Engineer: The target is mouse StAR-related lipid transfer protein 4 (Stard4): ASISTKLQNTLIQYHSIKEDEWRVAKKVKDVTVWRKPSEEFNGYLYKAQGVMDDVVNNVIDHIRPGPWRLDWDRLMTSLDVLEHFEENCCVMRYTTAGQLLNIISPREFVDFSYTVGYEEGLLSCGVSVEWSETRPEFVRGYNHPCGWFCVPLKDSPSQSLLTGYIQTDLRGMIPQSAVDTAMASTLANFYSDLRKGLR

The starting nanobody, numbered sequentially along its chain, is: EVQLVESGGGLVQPGGSLRLSCAASGFTFSSYSYIGWVRRAPGKGEELVARINPSGGSTSYADSVKGRFTISADISKNTAYLQMNSLRVEDTAVYYCARKSGWTYTGTKAFDYWGQGTLVTVSS

Folding the sequences together gives this model.
């Protein structure tokens, strides 16, 4: 109850942040990416939003830990479930490809993942946890509370609205401008890649 | 297209051993799959016997088979195996290889691709 409840409440708090606190970081087609300073680390909390041409359950099933994530997410290079607790929560380890001509070298993350109902849809959220095993080919990053809200679109029930909140500490010695560029682009690419994966 | 093809079933005496194979095509084990073995005995429902996450190597087993069955995967051959030792008459069933959608679930409802099954008969 403790970690999952705190994580859920934190994501709901982020989802309530007023529009005037956000600054637009990137806009690609119908996807907007915003950011504001993070309260968790020296970096930004990013928000992204766009419409998906699928129902909530299928969209979230493609995002949460599972067999479809690696089919469409070209940034993610591996995903393992290390511990599972219940049908809707686990500890997972995943890796990401190098970015910006390897200015950002491959990363690994070990996250607690929790999926729960939210209004007429779902919230799939996560946060990094301590995990002693490391691998020399990866830099261990850290995800501060993050997640994806997915709810049915009011006037089109075959579509859903997908809103994400991401605040990732990539660790290591990376120029902040490279981090900022990579984060905004990664979020925009997430939507385009997911849309292709749902087709 | 995703396909799973089982082999290795047959007739065996109690106390004997069999090794089942599940050859996969249309996806690769190393990154995308949780593979399970499910059995259906005559007049009974489905029982998840064993499962494996091929990339991480984690496994789990039904209580009825713990210590007797071992699930494994060979990523280079895109094949999963079920080594069945100390077989009993109650292990008689059609054994299916199945791919599990999402992360680790109990039960069989989450499997989205199934093989045709291979019959294992344990009889004197």
């Amino acid at each position: 109850a403790s970690i999952s409840t705190k994580l859920q409440n934190t994501l709901i708090q982020y989802h309530s942040i007023k529009e005037d606190e956000w600054r637009v970081a990137k806009k690609v087609k119908d996807v907007t990416v915003w950011r504001k300073p993070s309260e968790e680390f020296n970096g930004y909390l990013y928000k992204a939003q766009g419409v998906m041409d699928d129902v909530v359950n299928n969209v979230i099933d493609h995002i949460r830990p599972g067999p479809w994530r690696l089919d469409w997410d070209r940034l993610m290079t591996s995903l393992d479930v290390l511990e599972h607790f219940e049908e809707n929560c686990c500890v997972m380890r995943y890796t990401t490809a190098g970015q910006l001509l390897n200015i950002i070298s491959p990363r690994e993350f070990v996250d607690f993942s929790y999926t729960v109902g939210y209004e007429e849809g779902l919230l799939s959220c996560g946060v990094s946890v301590e995990w002693s095993e490391t691998r020399p080919e990866f830099v261990r990053g850290y995800n501060h509370p993050c997640g994806w809200f997915c709810v049915p679109l009011k006037d089109s029930p075959s579509q859903s609205l997908l809103t994400g909140y991401i605040q990732t500490d990539l660790r290591g010695m990376i120029p902040q401008s490279a981090v900022d560029t990579a984060m905004a682009s990664t979020l925009a690419n997430f939507y385009s890649d997911l849309r292709k994966g749902l087709r | 297209e995703v396909q799973l093809v089982e082999s290795g079933g047959g007739l065996v005496q109690p106390g004997g051993s069999l090794r089942l194979s599940c050859a996969a095509s249309g996806f690769t084990f190393s990154s995308y799959s949780y593979i399970g073995w499910v059995r259906r005995a005559p007049g009974k429902g489905e029982e998840l016997v064993a499962r494996i996450n091929p990339s991480g190597g984690s496994t789990s087993y039904a209580d009825s088979v713990k210590g007797r069955f071992t699930i494994s995967a060979d990523i280079s051959k895109n094949t999963a195996y079920l080594q069945m030792n100390s077989l009993r008459v109650e292990d008689t069933a059609v054994y299916y290889c199945a791919r599990k959608s999402g992360w680790t679930y109990t039960g069989t409802k989450a499997f989205d691709y199934w093989g045709q099954g291979t019959l294992v008969t344990v009889s004197s």

Analyst: All structures and binding outcomes here come from computation, and none from measurement.

Engineer: What happens with p.Ser31Trp and p.Tyr32Val, in the binder's CDR1?

Analyst: Predicted binding stays just as poor. The swaps move an aromatic ring one place along the loop, but neither the starting design nor this mutant has a reliable placement on the target, so there are no contacts to compare. The starting design remains the baseline.

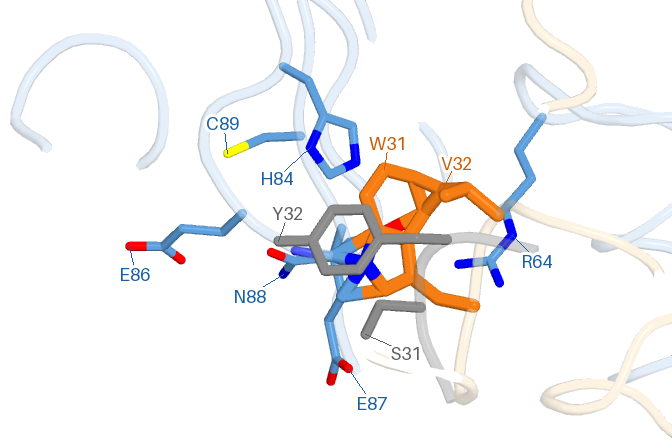
The swaps p.Ser31Trp and p.Tyr32Val near target His84, Glu86 and Glu87, with the old binder overlaid on the new pose, old side chains gray, new ones orange and target residues blue. Only one of the repeated predictions is pictured each time, with dashes for its possible hydrogen bonds; the text counts only contacts that most of the models share.

Engineer: What about p.Tyr32Met in CDR1, with p.Ser101Arg and p.Trp103Val in CDR3?

Analyst: The calculation finds this mutant equally poor. Trading two aromatics for aliphatic side chains and adding a positive charge still leaves the binding mode unresolved, and the swaps are dropped.

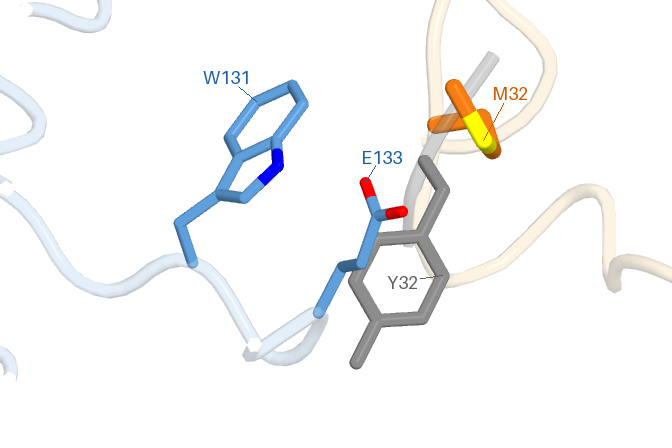
The swap p.Tyr32Met with target Trp131 and Glu133, the old binder overlaid on the new pose.

Engineer: And p.Asn53Ser in CDR2, with p.Trp103Val and p.Tyr105Trp in CDR3?

Analyst: Together they are predicted to improve binding. Side chains shrink at binder positions 53 and 103 while the ring at 105 grows. The placement is still uncertain, so contacts cannot explain the gain, and no single swap can claim it. This mutant becomes the baseline.

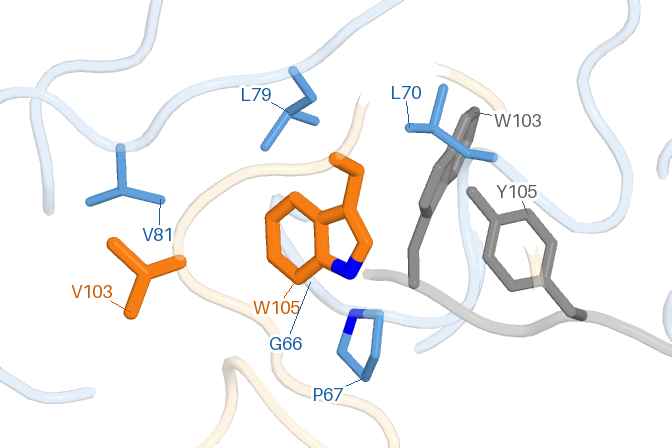
The swaps p.Tyr105Trp and p.Trp103Val near target Pro67, Leu70, Leu79 and Val81, with the old binder superposed on the new pose.

Engineer: From there, what do p.Val103Thr, p.Trp105Tyr and p.Ala110Tyr do in CDR3?

Analyst: Predicted affinity is far higher, and a defined pose emerges. Binder Thr103 and the restored Tyr105 form main-chain hydrogen bonds with the backbone of target Val81 and Leu79, respectively, along a strand. The Tyr105 ring rests against target Gly66, Pro67, Leu70 and Leu79, a largely nonpolar patch suited to an aromatic face. Binder Tyr110 makes no persistent contact.

Pairing with the strand plausibly anchors the loop, though the swaps' separate contributions are unknown. All three carry forward.

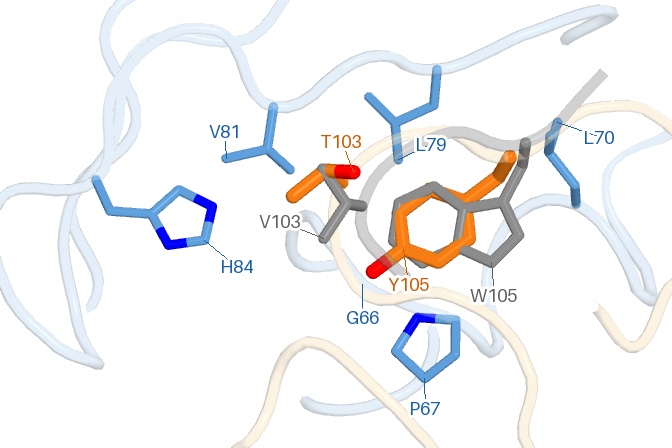
The swaps p.Trp105Tyr and p.Val103Thr beside target Gly66, Pro67, Leu70, Leu79 and Val81.

Engineer: How does CDR3 respond to p.Gly102Ala, p.Thr104Val and p.Tyr110Ala?

Analyst: Expected binding is about the same. Binder Gly102 only grazes target Val81, whereas Ala102 bonds to its backbone and sits against target Gly66. Binder Tyr32 also gains a hydrogen bond to the backbone of target Glu87.

However, valine lacks the hydroxyl of Thr104, and the bond to target Asp80 disappears. Binder Tyr105 loses its packing against target Gly66 and Pro67 and its backbone bond to Leu79, while position 110 stays out of steady contact. Gains and losses seem to cancel, and the baseline stands.

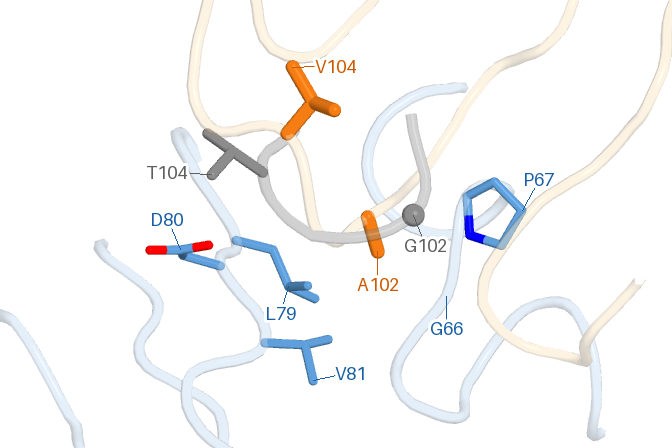
The swaps p.Gly102Ala and p.Thr104Val with target Gly66, Asp80 and Val81.

Engineer: Take p.Ser30Lys and p.Tyr32Gly in CDR1, p.Ser58Lys in CDR2, and p.Thr104Asn and p.Lys109Tyr in CDR3. What follows?

Analyst: That mutant is strongly disfavored by the calculation and has no dependable pose. In the baseline, binder Tyr32 nestles among target Pro65, Val81, His84, Glu87 and Cys90 and bonds to the backbone of Glu86. Glycine has no side chain to fill that space. Binder Ser58 hydrogen-bonds to Asn58 and Asp61 on a target helix, where lysine may be too long.

Binder Thr104 and the Lys109 backbone also bond to target Asp80 and Asp71, respectively, while Ser30 is marginal. With so much disturbed, the blame cannot be divided. Nothing is kept.

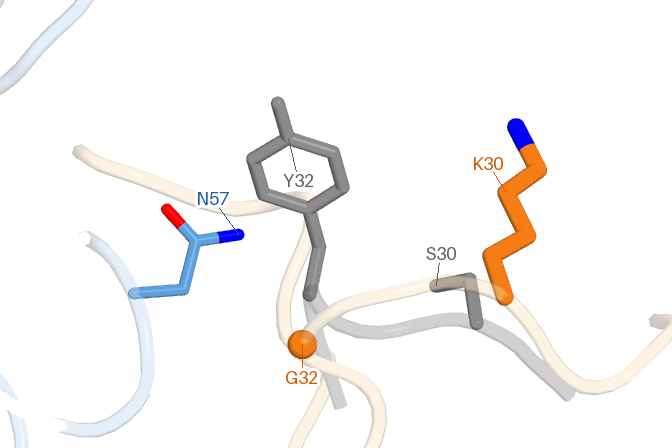
The swaps p.Tyr32Gly and p.Ser30Lys with target Asn57, the old binder overlaid on the new pose.

Engineer: What of p.Thr108Tyr with p.Tyr110Ala, both in CDR3?

Analyst: The pair is predicted to weaken binding. Binder Thr108 lies against Leu70 and Asp71 on a target helix, but Tyr108 holds no lasting contact. The backbone bonds from binder Thr103 and Tyr105 to the target strand vanish, as does Tyr32's packing against target Glu87. Position 110 has no steady contact either way, so the bulky ring at 108 may be displacing the loop, though it is not tested alone. The baseline is unchanged.

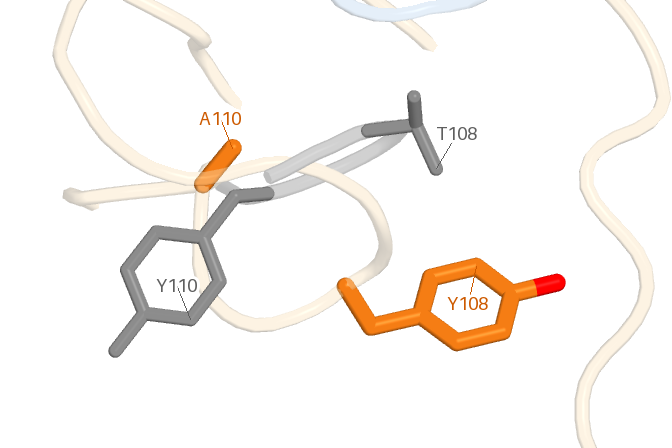
The swaps p.Thr108Tyr and p.Tyr110Ala, with the old binder superposed on the new pose and no target residue near enough to draw.

Engineer: Suppose p.Ser33Val in CDR1 joins p.Gly102Ala, p.Thr104Val, p.Tyr105Ser and p.Tyr110Pro in CDR3?

Analyst: This combination is expected to help. Binder Ala102 again meets target Gly66 and bonds to the Val81 backbone, and binder Tyr32 gains hydrogen bonds to the backbones of target Glu87 and Cys89. There are costs: Thr103 loses its backbone bond, and Val104 and Ser105 merely brush target Asp80, giving up their predecessors' bonds and the ring's packing. Binder Val33 skims target Pro67 as serine does, and Pro110 has no stable partner.

The swaps at 102 and 104 also appear in an earlier neutral mutant, so the difference presumably involves positions 33, 105 or 110, but the contacts do not show how. All five enter the baseline.

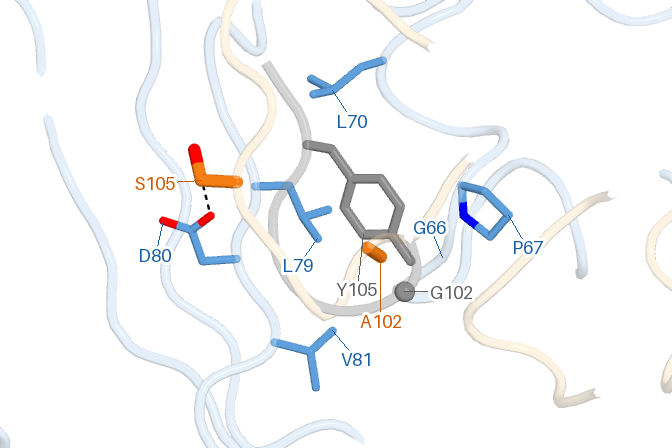
The swaps p.Tyr105Ser and p.Gly102Ala near target Gly66, Pro67, Leu79, Asp80 and Val81.

Engineer: How about p.Ser31Phe and p.Tyr34Leu in CDR1, plus p.Arg51Asp in CDR2?

Analyst: Predicted affinity is far lower, and the pose becomes unreliable. In the baseline, binder Ser31 hydrogen-bonds with target Glu87, and phenylalanine lacks its hydroxyl. Binder Tyr34 lies against target Pro67, Trp68 and Asp71 and bonds to that aspartate, which a leucine side chain cannot do. Binder Arg51 leans on target Trp68 and forms a salt bridge with Asp71, so the swap would set one acid against another. Any of these could contribute, and all are discarded.

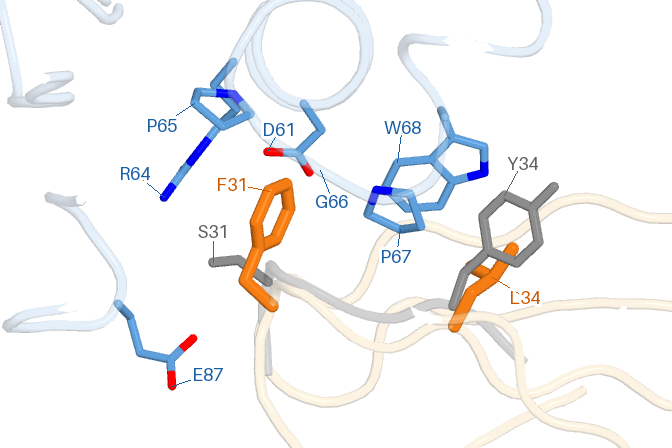
The swaps p.Ser31Phe and p.Tyr34Leu with target Pro67, Trp68 and Glu87.

Engineer: What do p.Thr108Ile and p.Pro110Ala give in CDR3?

Analyst: They are predicted to impair binding slightly. In this baseline neither position engages the target steadily, and neither replacement does, so contacts leave the small decline unexplained. The baseline holds.

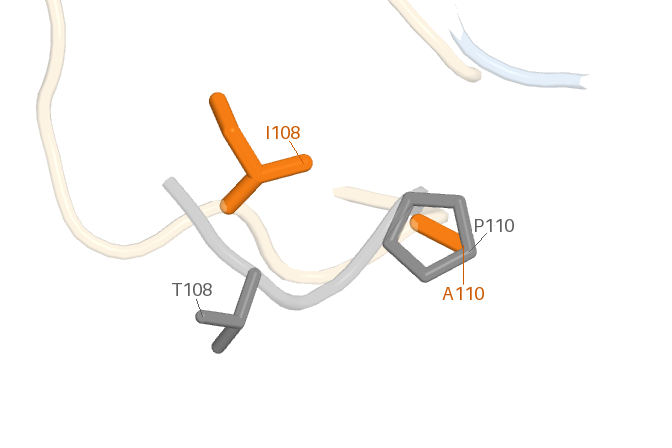
The swaps p.Thr108Ile and p.Pro110Ala, with the old binder overlaid on the new pose and no target residue within drawing range.

Engineer: And p.Ser30Asn in CDR1, p.Gly56Asn and p.Ser58Gln in CDR2, and p.Lys100Arg in CDR3?

Analyst: These are expected to hurt. Binder Asn56 gains a hydrogen bond to target Asp61, which glycine hardly reaches. But Gln58 keeps only packing against target Asn58, losing serine's bonds to Asn58 and Asp61 and its fit against Asp61 and Trp68. Binder Arg100 preserves the salt bridge to target Asp71 but not lysine's bond to the Pro67 backbone. Binder Asn30 stays peripheral, and Tyr32 loses its bonds to target Glu87 and Cys89.

Similar polarity or charge seems insufficient when reach and shape differ. None of the swaps is retained.

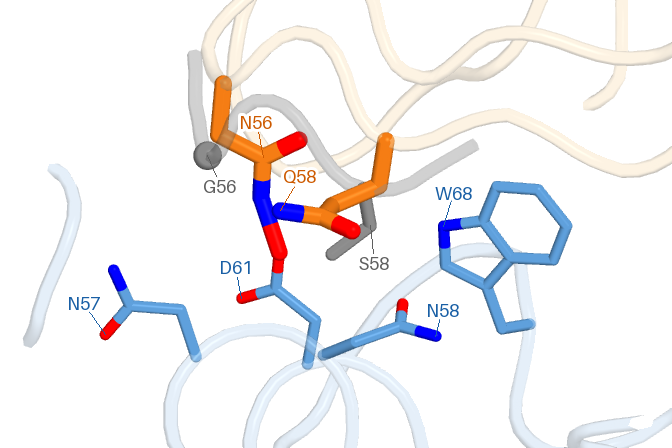
The swaps p.Ser58Gln and p.Gly56Asn beside target Asn57, Asn58, Asp61 and Trp68.

Engineer: What does the calculation make of p.Thr108Val with p.Pro110Ala?

Analyst: Predicted affinity is essentially unchanged. Neither CDR3 position makes steady contact before or after, although binder Ala102 shifts from target Gly66 to Leu79, and Val104 settles against target Thr77 and Ser78. Valine fares a little better at 108 than isoleucine in the same setting, perhaps because it matches threonine's size. The baseline stays.

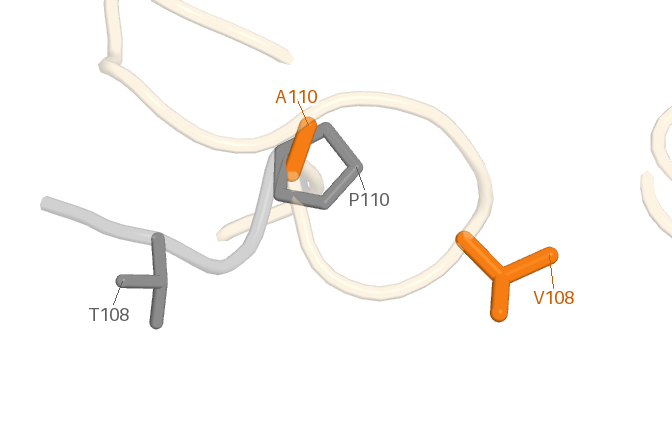
The swaps p.Thr108Val and p.Pro110Ala, with the old binder superposed on the new pose and no target residue close enough to show.

Engineer: What if p.Thr108Val and p.Pro110Ala come with p.Val33Ile in CDR1 and p.Val104Ile in CDR3?

Analyst: The mutant is slightly favored by the calculation. Binder Ile104 rests against Ser78 on the target strand, whereas the baseline's Val104 only grazes Asp80. Binder Ile33 still scarcely meets target Pro67. Since the swaps at 108 and 110 are neutral as a pair, the edge probably comes from one or both isoleucines, perhaps through longer reach at 104. All four join the baseline.

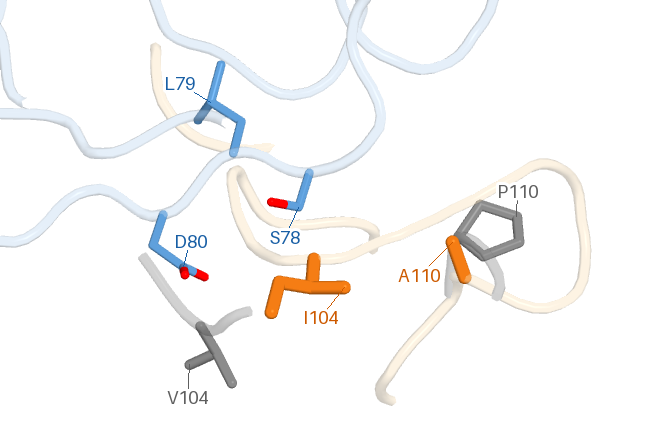
The swaps p.Val104Ile and p.Pro110Ala with target Ser78, Leu79 and Asp80, the old binder overlaid on the new pose.

Engineer: What does p.Ser101Val do alone in CDR3?

Analyst: It is predicted to weaken binding. Binder Ser101 lightly touches target Pro67, while valine has no consistent contact. Neighboring Lys100 loses its packing against that proline, although binder Thr103 gains contact with target Val81. A branched, nonpolar side chain may alter the loop's shape here. Serine stays.

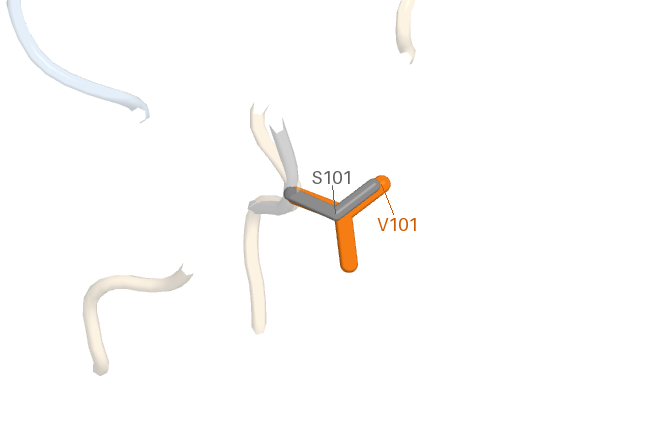
The swap p.Ser101Val, with no target residue near enough to draw.

Engineer: Which design comes out best overall?

Analyst: The one that differs from the start by p.Ser33Ile, p.Asn53Ser, p.Gly102Ala, p.Trp103Thr, p.Thr104Ile, p.Tyr105Ser and p.Thr108Val. Its predicted binding is far better than the starting design's, and its interface is modelled with moderate confidence. Its sequence is: EVQLVESGGGLVQPGGSLRLSCAASGFTFSSYIYIGWVRRAPGKGEELVARISPSGGSTSYADSVKGRFTISADISKNTAYLQMNSLRVEDTAVYYCARKSATISTGVKAFDYWGQGTLVTVSS

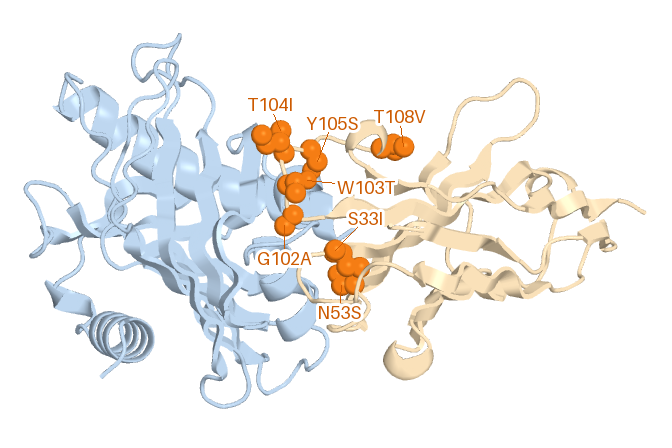
The whole final complex, with the target pale blue, the binder pale orange and side chains that differ from the start as orange spheres.

Engineer: So what does this target want from a binder?

Analyst: The predictions favor tyrosines at binder positions 32 and 34, combining packing with hydrogen bonds, the first around target Pro65, His84 and the Glu87 loop, the second at Pro67, Trp68 and Asp71. They favor positive partners for that aspartate, supplied by binder Arg51 and Lys100. Small serines suit binder position 31, facing target Glu87, position 58, facing Asn58 and Asp61, and positions 53 and 60, against Trp68. In CDR3, modest nonpolar side chains fit, with Ala102 at target Gly66 and Ile104 at Ser78, and a ring at 105 is dispensable.

The calculation disfavors valine at binder position 101, along with combinations that remove Tyr32 or Tyr34, reverse the charge at 51, lengthen Ser58 or put a bulky residue at 108. Apart from position 101, these preferences rest on grouped swaps and modelled contacts, so each residue's share remains an inference.